# Fitting an antibody to an acidic site on a phage connector protein

How does an antibody grip a surface crowded with carboxylates? Each acidic group is well solvated, so covering it is costly unless the binder supplies a countercharge or a hydrogen bond. This site, on a phage gp6-like head-tail connector protein from Eubacteriales, mixes such groups with a few basic and nonpolar side chains, spread over helices and loops.

Target sequence: MRTIKELEDLLDWTNNEEYQDLMRRKRIYLSAPDIDTYTELQALALAIYSDAKFAFSCNDITLEELHSVQEHILSGLWRYHE

Starting antibody Fv: VH: QVQLQQSGAELVRPGTSVKVSCKASGYTSTNLRMEWIKQRPGQGLEWIGVINADRDNINYNEKFRVKATLTADKSSSTAYMQLSSLTSDDSAVYFCARGRLRYWGQGTLVTVSA VL: DIVMTQAAPSVPVTPGESVSISCRSSKSVLFEGVQNRLFWFLQRPGQSPQVLIYRASSRSSGVPDRFSGSGSGTAFTLRISRVEAEDVGVYYCMQDLQFPETFGSGTRLEIK

The two are predicted to dock like this:
């Protein structure tokens, strides 16, 4: 199973401004949650996660790798008070 | 910085074969997924196929299934496309691309001349 | 195969004005009801294509905000505001929802 860093390269997220902005803002949000930021970040995270789902549908990543990416992106964003 | 360096221009005779290379650099992983695109002079873009060496997964546009053969060497981060039984219709610039078409090579001009 | 249609082969524009380029697909390019697998590329003279827009409306890194994409399903638009001389080239839409990936025939942006 490839690492998150390798998967970021394959999915072309390493230099993707949208992805990098999500991960930076997510860290800030988790330290001081608010509903408006949560709503925006969850929508963005689901959109970005959809890229990984598409890669899985094309057989470019494994189910295990899709699950690993899902946790990487969506942990802390499933629910507002998560 | 991600870079894709393609082999140089080719002038070849009809009925022969040619092999174009595309070397990837600037990635921190050994993953090698490469797409190939054809552009005839003054015309649009045609997708030839994709190879994902990590998954042993190759998908061709049916139009090119007999014409093109995609291979890869992960140890050198190089993808190859071989074109067989060349005709004048194969004269074109051929691009490699990575990152779901985000990064493109400089193109390789193939000219098939009698 | 999904056919991508760009009805206009060329669009003349005066620098500083805005222009819209249209693209239609023969079949919906919406993945799982949420994500449009639709891209816009610019190929400047003598250069390789470069991605401008992915997922129908997301700008690629380094692309100015005067480029915007819109649309869903089967009908898409690339809008270029305040056109500059460097915007000259051929614009292609493309789908990767299903193999083979397919491009529109291209729309040439010309300064008049």
């Amino acid at each position: 199973m490839r690492t998150i860093k390798e998967l970021e390269d394959l999915l072309d997220w390493t230099n993707n401004e949208e992805y990098q902005d999500l991960m930076r803002r997510k860290r800030i949000y988790l330290s001081a949650p608010d509903i408006d930021t949560y709503t925006e970040l969850q929508a963005l995270a689901l959109a970005i996660y959809s890229d990984a789902k598409f890669a899985f549908s094309c057989n470019d990543i494994t189910l295990e790798e899709l699950h690993s990416v899902q946790e990487h992106i969506l942990s802390g964003l499933w629910r507002y008070h998560e | 910085q991600v870079q894709l360096q393609q082999s140089g221009a080719e002038l070849v005779r009809p009925g022969t074969s040619v092999k174009v290379s595309c070397k990837a650099s600037g990635y921190t992983s050994t993953n090698l997924r490469m797409e190939w695109i054809k552009q005839r002079p003054g015309q649009g873009l045609e997708w030839i196929g994709v190879i994902n060496a990590d998954r042993d997964n190759i998908n061709y546009n049916e139009k090119f299934r007999v014409k093109a053969t995609l291979t890869a060497d992960k140890s050198s981060s190089t993808a190859y496309m071989q074109l067989s039984s060349l005709t004048s219709d194969d004269s074109a610039v051929y691009f490699c691309a990575r990152g779901r078409l985000r990064y493109w090579g400089q193109g390789t001009l193939v000219t098939v001349s009698a | 195969d999904i056919v991508m249609t760009q009805a206009a082969p060329s669009v003349p524009v005066t620098p500083g004005e805005s222009v819209s380029i249209s693209c239609r697909s023969s079949k919906s390019v919406l993945f799982e009801g949420v994500q449009n697998r639709l891209f816009w590329f610019l190929q400047r003279p003598g250069q390789s294509p470069q991605v401008l827009i992915y997922r129908a409306s997301s700008r690629s890194s380094g692309v100015p905000d005067r480029f915007s994409g819109s649309g869903s399903g089967t009908a898409f638009t690339l809008r270029i505001s305040r056109v500059e001389a460097e915007d000259v080239g051929v614009y292609y839409c493309m789908q990767d929802l299903q193999f083979p990936e397919t491009f529109g025939s291209g729309t040439r942006l010309e300064i008049k």

All structures and binding effects here are predicted by computation, not measured. Numbering is sequential along each chain, rather than by an antibody scheme. Antibody residues are labelled heavy or light, and all others belong to the target. Each variant is built on the template, the best design so far, and compared with it.

## 1. Heavy G99K and light E32D

Together, heavy G99K and light E32D are expected to enhance affinity. In CDR-H3, the glycine only grazed target D12; lysine lies against it and reaches target D9 with a salt bridge and a backbone hydrogen bond. In CDR-L1, aspartate keeps the salt bridge to target K53 and adds a hydrogen bond to S50. A new cation among acids is an attractive explanation, although the credit cannot be divided. This variant becomes the template.

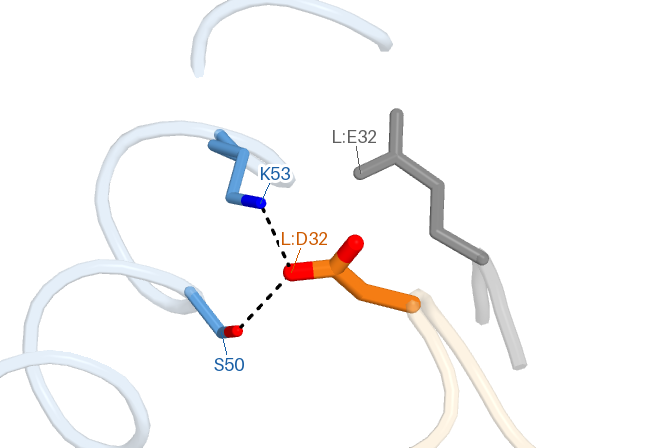
Light E32D beside target S50 and K53, with the old side chain gray, the new one orange and target residues blue. Here and below, any dashes link polar atoms that lie close in one sampled model; only those that persist from model to model count as bonds in the text.

## 2. Heavy K99V and light R55N

Combining heavy K99V with light R55N is expected to reduce affinity. Valine still touches target D12 but cannot bond to D9, while asparagine in CDR-L2 gives up the arginine's salt bridges to target E18 and D51. Both mutations remove countercharges from acidic patches, and either could be responsible.

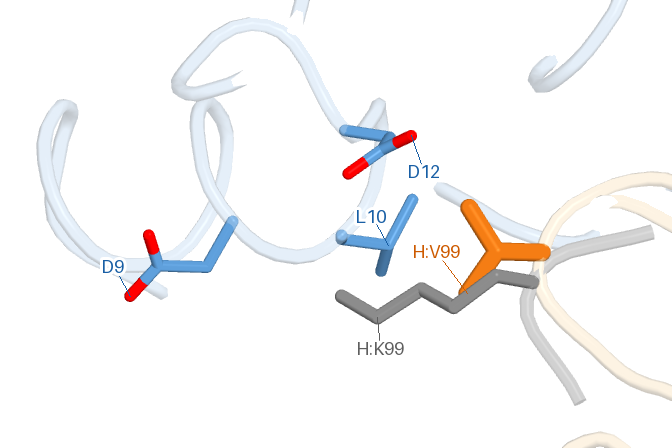
Heavy K99V with target D9, L10 and D12.

## 3. Heavy R33P and heavy Y103F

With heavy R33P and Y103F, affinity is expected to fall. Proline in CDR-H1 hardly reaches target D60, with which the arginine formed a salt bridge. Phenylalanine in CDR-H3 lacks the hydroxyl that bonded to target N15.

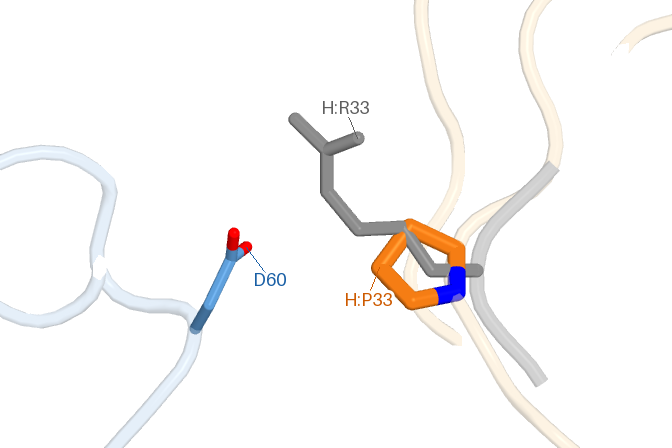
Heavy R33P near target D60.

## 4. Heavy N57M and light L97N

Heavy N57M with light L97N is expected to leave affinity about the same. Methionine in CDR-H2 turns a glancing contact into packing against target N59, while light 97 in CDR-L3 only brushes target F54, before and after. Both positions seem peripheral, and the template stands.

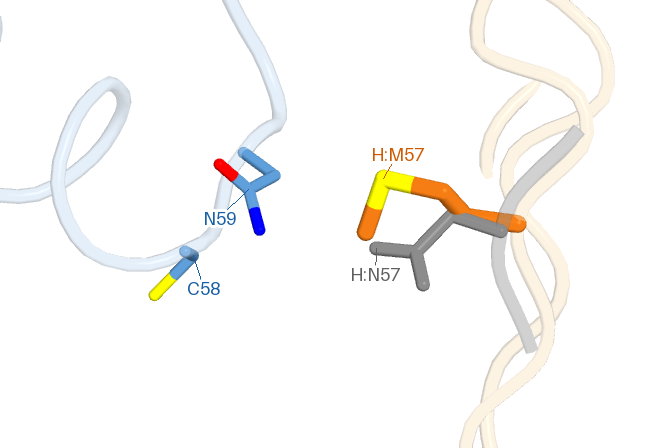
Heavy N57M beside target C58 and N59.

## 5. Heavy R33W and heavy Y103F

A reduction in affinity is expected from heavy R33W with Y103F. Tryptophan rests against target D60 but offers no countercharge, so bulk appears a poor substitute for the salt bridge. The hydrogen bond from heavy 103 to target N15 is again missing, which leaves the blame unresolved.

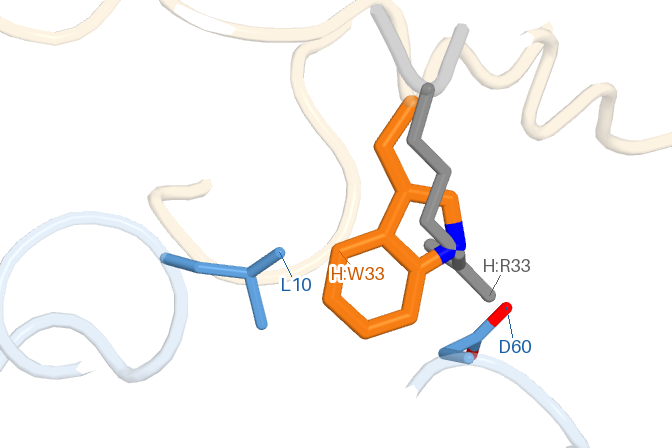
Heavy R33W with target L10 and D60.

## 6. Light R37L and light L97M

Light R37L and L97M are expected to reduce affinity sharply. The antibody adopts a different pose, in which the CDR-L1 leucine meets target K53 instead of lying against F54 as the arginine did. Light M97 only skims K53. With the whole interface displaced, local explanations are uncertain.

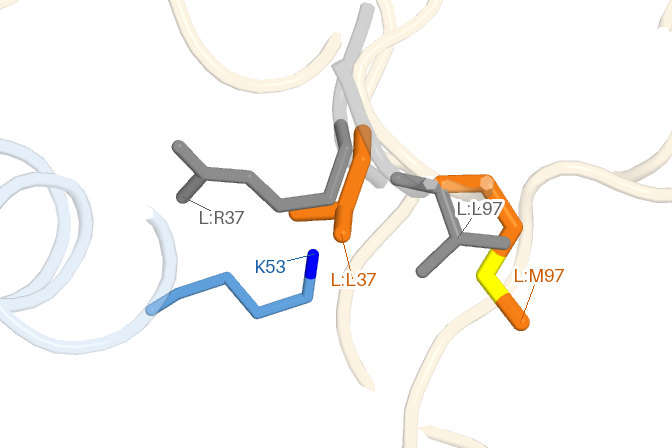
Light R37L and L97M near target K53, with the old binder laid onto the new pose.

## 7. Heavy R102T and light R37L

Pairing heavy R102T with light R37L is expected to reduce affinity greatly. Threonine in CDR-H3 loses the arginine's salt bridge to target D12, the leucine leaves target F54, and the pose changes again. Both displaced variants share light R37L, suggesting that this arginine helps orient the antibody.

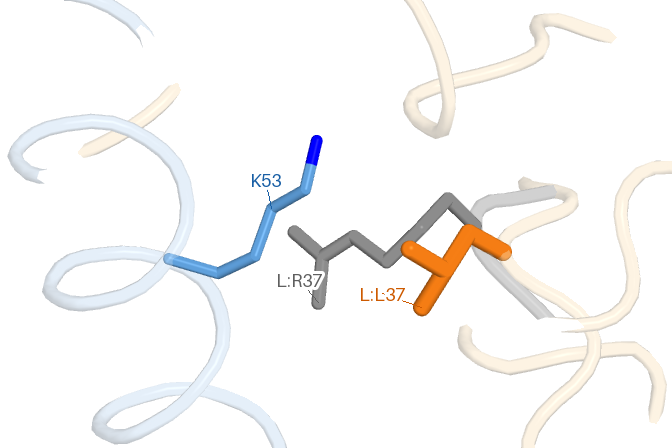
Light R37L near target K53, with the old binder laid onto the new pose.

## 8. Heavy S29G and heavy Y103R

Little change in affinity is expected from heavy S29G and Y103R. Glycine in CDR-H1 drops a hydrogen bond to target D9, and arginine drops the one to target N15. Neither bond seems essential, which points toward heavy R33 as the costlier loss in variants 3 and 5. The template is unchanged.

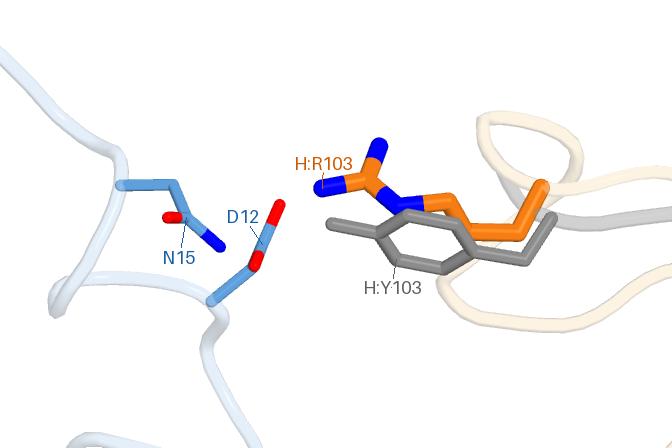
Heavy Y103R near target D12 and N15.

## 9. Light D96I

On its own, light D96I is expected to reduce affinity. The CDR-L3 aspartate lies against target F54, and isoleucine, though more hydrophobic, largely loses that contact. Polar contacts elsewhere are both gained and lost. Perhaps the aspartate shapes its loop or positions nearby basic residues, but the contacts do not settle this.

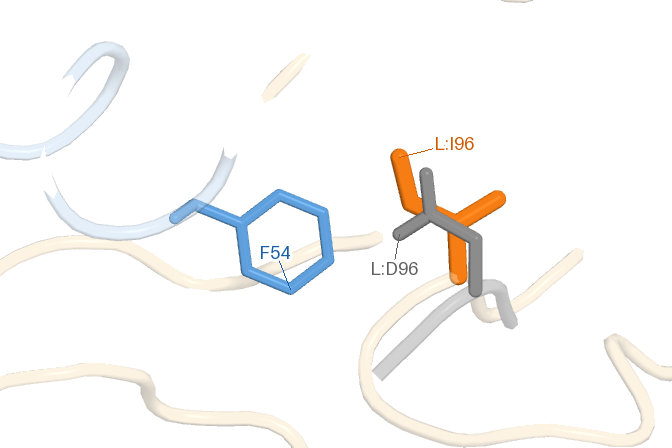
Light D96I beside target F54.

## 10. Heavy Y103W

Affinity is expected to stay roughly level with heavy Y103W. Tryptophan loses the hydrogen bond to target N15 and makes no lasting contact, while light Y54 gains a bond to target N16. The N15 bond again looks dispensable, and the template stays.

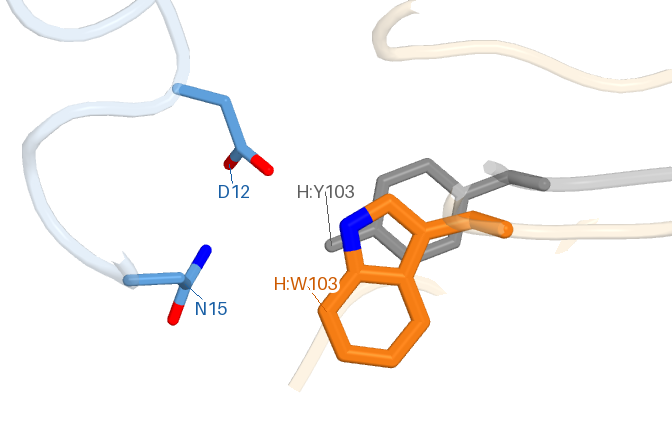
Heavy Y103W near target D12 and N15.

## 11. Heavy N52S and light L97W

Heavy N52S plus light L97W is expected to reduce affinity. The shorter serine in CDR-H2 loses the hydrogen bond to target D60, and heavy R33 packs less closely there. Tryptophan gains no real purchase on target F54. Weaker support for D60 is the likelier cause, though it is not isolated.

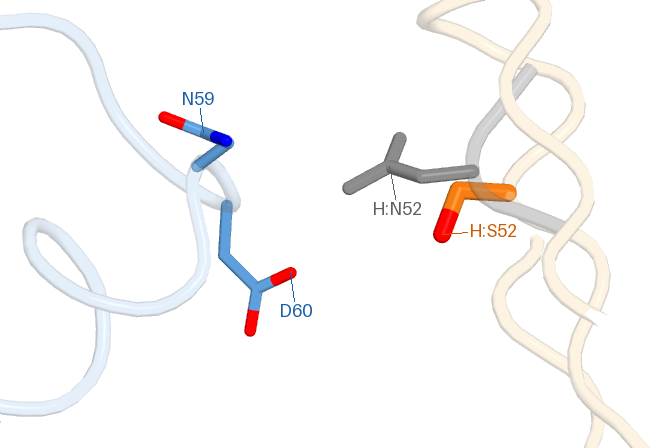
Heavy N52S with target N59 and D60.

## 12. Light Q35Y

The single mutation light Q35Y is expected to enhance affinity substantially. The CDR-L1 glutamine touched target S50 and hydrogen-bonded to D51; tyrosine instead spreads across L46, A47 and S50, a largely nonpolar helical patch suited to a flat ring. Target D51 gains a salt bridge from light R37, and light R55 settles against target A47. The gain probably comes from burying nonpolar surface while keeping the neighboring acid paired. This is the new template.

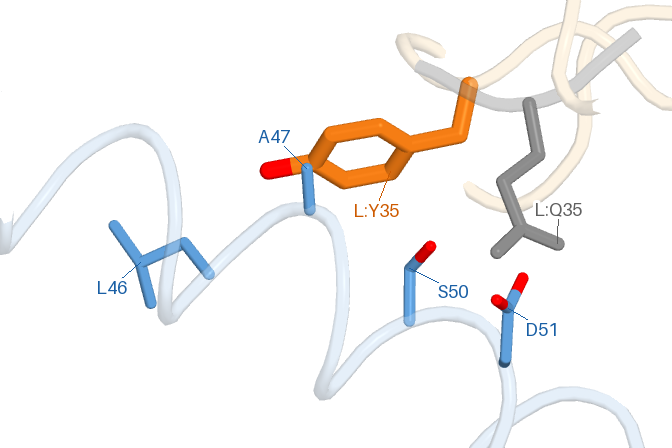
Light Q35Y with target L46, A47, S50 and D51.

## 13. Heavy R102W and light D96E

A large reduction in affinity is expected from heavy R102W with light D96E. Tryptophan touches target D12 and N15 but forfeits the salt bridge, and heavy Y103 also lets go of D12. Glutamate preserves the contact with target F54, so suspicion falls mainly on the lost arginine.

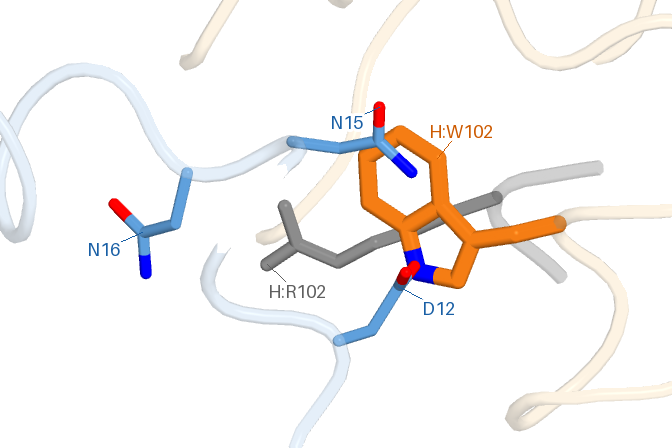
Heavy R102W beside target D12, N15 and N16.

## 14. Heavy R102I

Heavy R102I alone is expected to reduce affinity steeply. Isoleucine scarcely reaches target D12, and across the interface light Y35 slips off target L46. This isolates the position: with threonine, tryptophan and isoleucine all faring poorly, its long, positive side chain appears to matter.

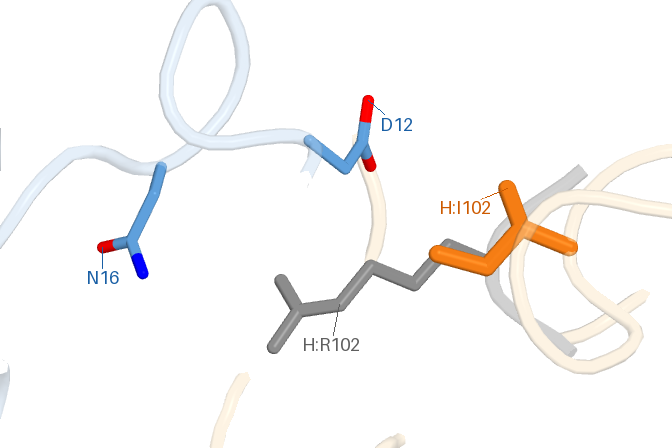
Heavy R102I near target D12 and N16.

## 15. Heavy Y103T and light S58D

With heavy Y103T and light S58D, affinity is expected to drop markedly. In this template the tyrosine contacts and hydrogen-bonds to target D12, and threonine does neither. In CDR-L2, aspartate replaces a hydrogen-bond donor to target E18 with a like charge. Repulsion is plausible, but either mutation may contribute.

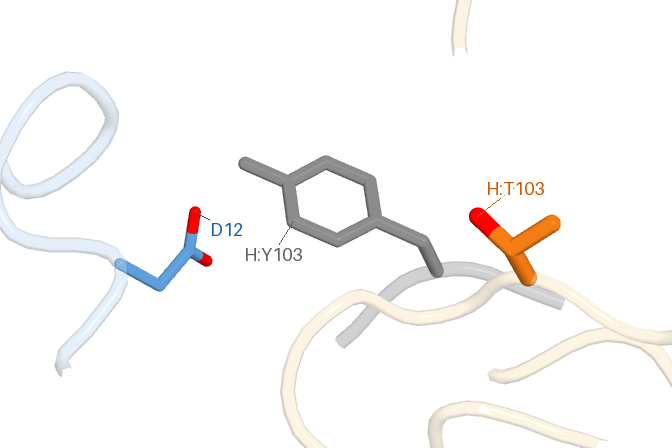
Heavy Y103T near target D12.

## 16. Light D96M

Light D96M is expected to reduce affinity severely. Like isoleucine, methionine retains only a faint contact with target F54, and heavy R102 loses its packing against target D12. That fits an indirect, organizing role for the aspartate, though the contacts alone hardly explain so large an effect.

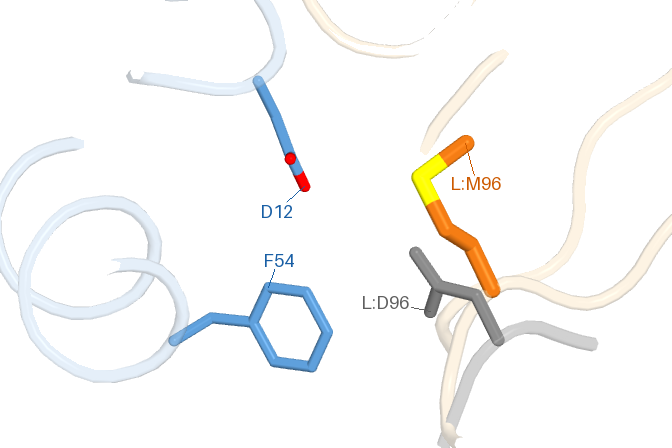
Light D96M with target D12 and F54.

## 17. Heavy R100Y and light D32E

Heavy R100Y with light D32E is expected to enhance affinity. In CDR-H3, tyrosine exchanges the arginine's F54 contact and D60 salt bridge on the target for a hydrogen bond to D60. Heavy R33 already pairs with that acid, so a neutral donor may suffice. The restored glutamate keeps the salt bridge to target K53 and packs against it, while heavy S29 and N31 engage target D9 more fully. Neither mutation is isolated, and both are carried forward.

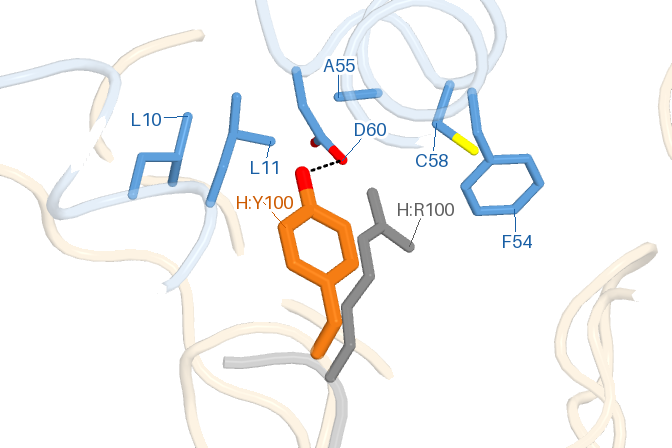
Heavy R100Y among target L10, L11, F54, A55, C58 and D60.

## The resulting design

Variant 17 is the best overall, with a confidently modelled interface and a predicted affinity well above the starting antibody's. It carries heavy G99K, heavy R100Y and light Q35Y, with light 32 back to glutamate.

Final sequence: VH: QVQLQQSGAELVRPGTSVKVSCKASGYTSTNLRMEWIKQRPGQGLEWIGVINADRDNINYNEKFRVKATLTADKSSSTAYMQLSSLTSDDSAVYFCARKYLRYWGQGTLVTVSA VL: DIVMTQAAPSVPVTPGESVSISCRSSKSVLFEGVYNRLFWFLQRPGQSPQVLIYRASSRSSGVPDRFSGSGSGTAFTLRISRVEAEDVGVYYCMQDLQFPETFGSGTRLEIK

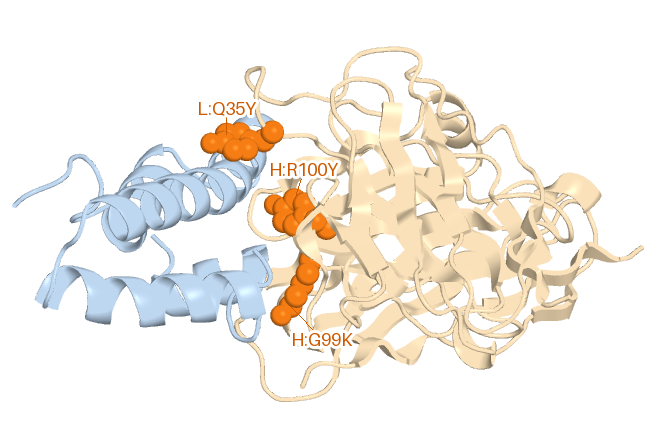
The final complex, with the target pale blue, the binder pale orange and side chains that differ from the start as orange spheres.

## What this target wants

The predictions favor long cations facing the acids: heavy K99 at target D9, heavy R33 at D60, light R37 at D51, and light R55 at E18 and D51. Heavy 102 favors arginine beside target D12, although in the final model it packs there and bonds to the L11 backbone without a salt bridge. Neutral donors complete the network, with heavy N52 and Y100 at target D60 and light S58 at E18, while an acid at light 32 answers target K53.

The clearest predicted gain comes from an aromatic ring at light 35, covering target L46, A47 and S50. Target F54 sits against light F31, R37 and D96, and the last is best left as aspartate. Heavy 57 and light 97 appear more forgiving.

The predictions argue against hydrophobic replacements for heavy R33, heavy R102, light R37 or light D96, and probably against an acid facing target E18. They favor adding nonpolar contact where the target itself is nonpolar, while leaving each covered carboxylate a partner.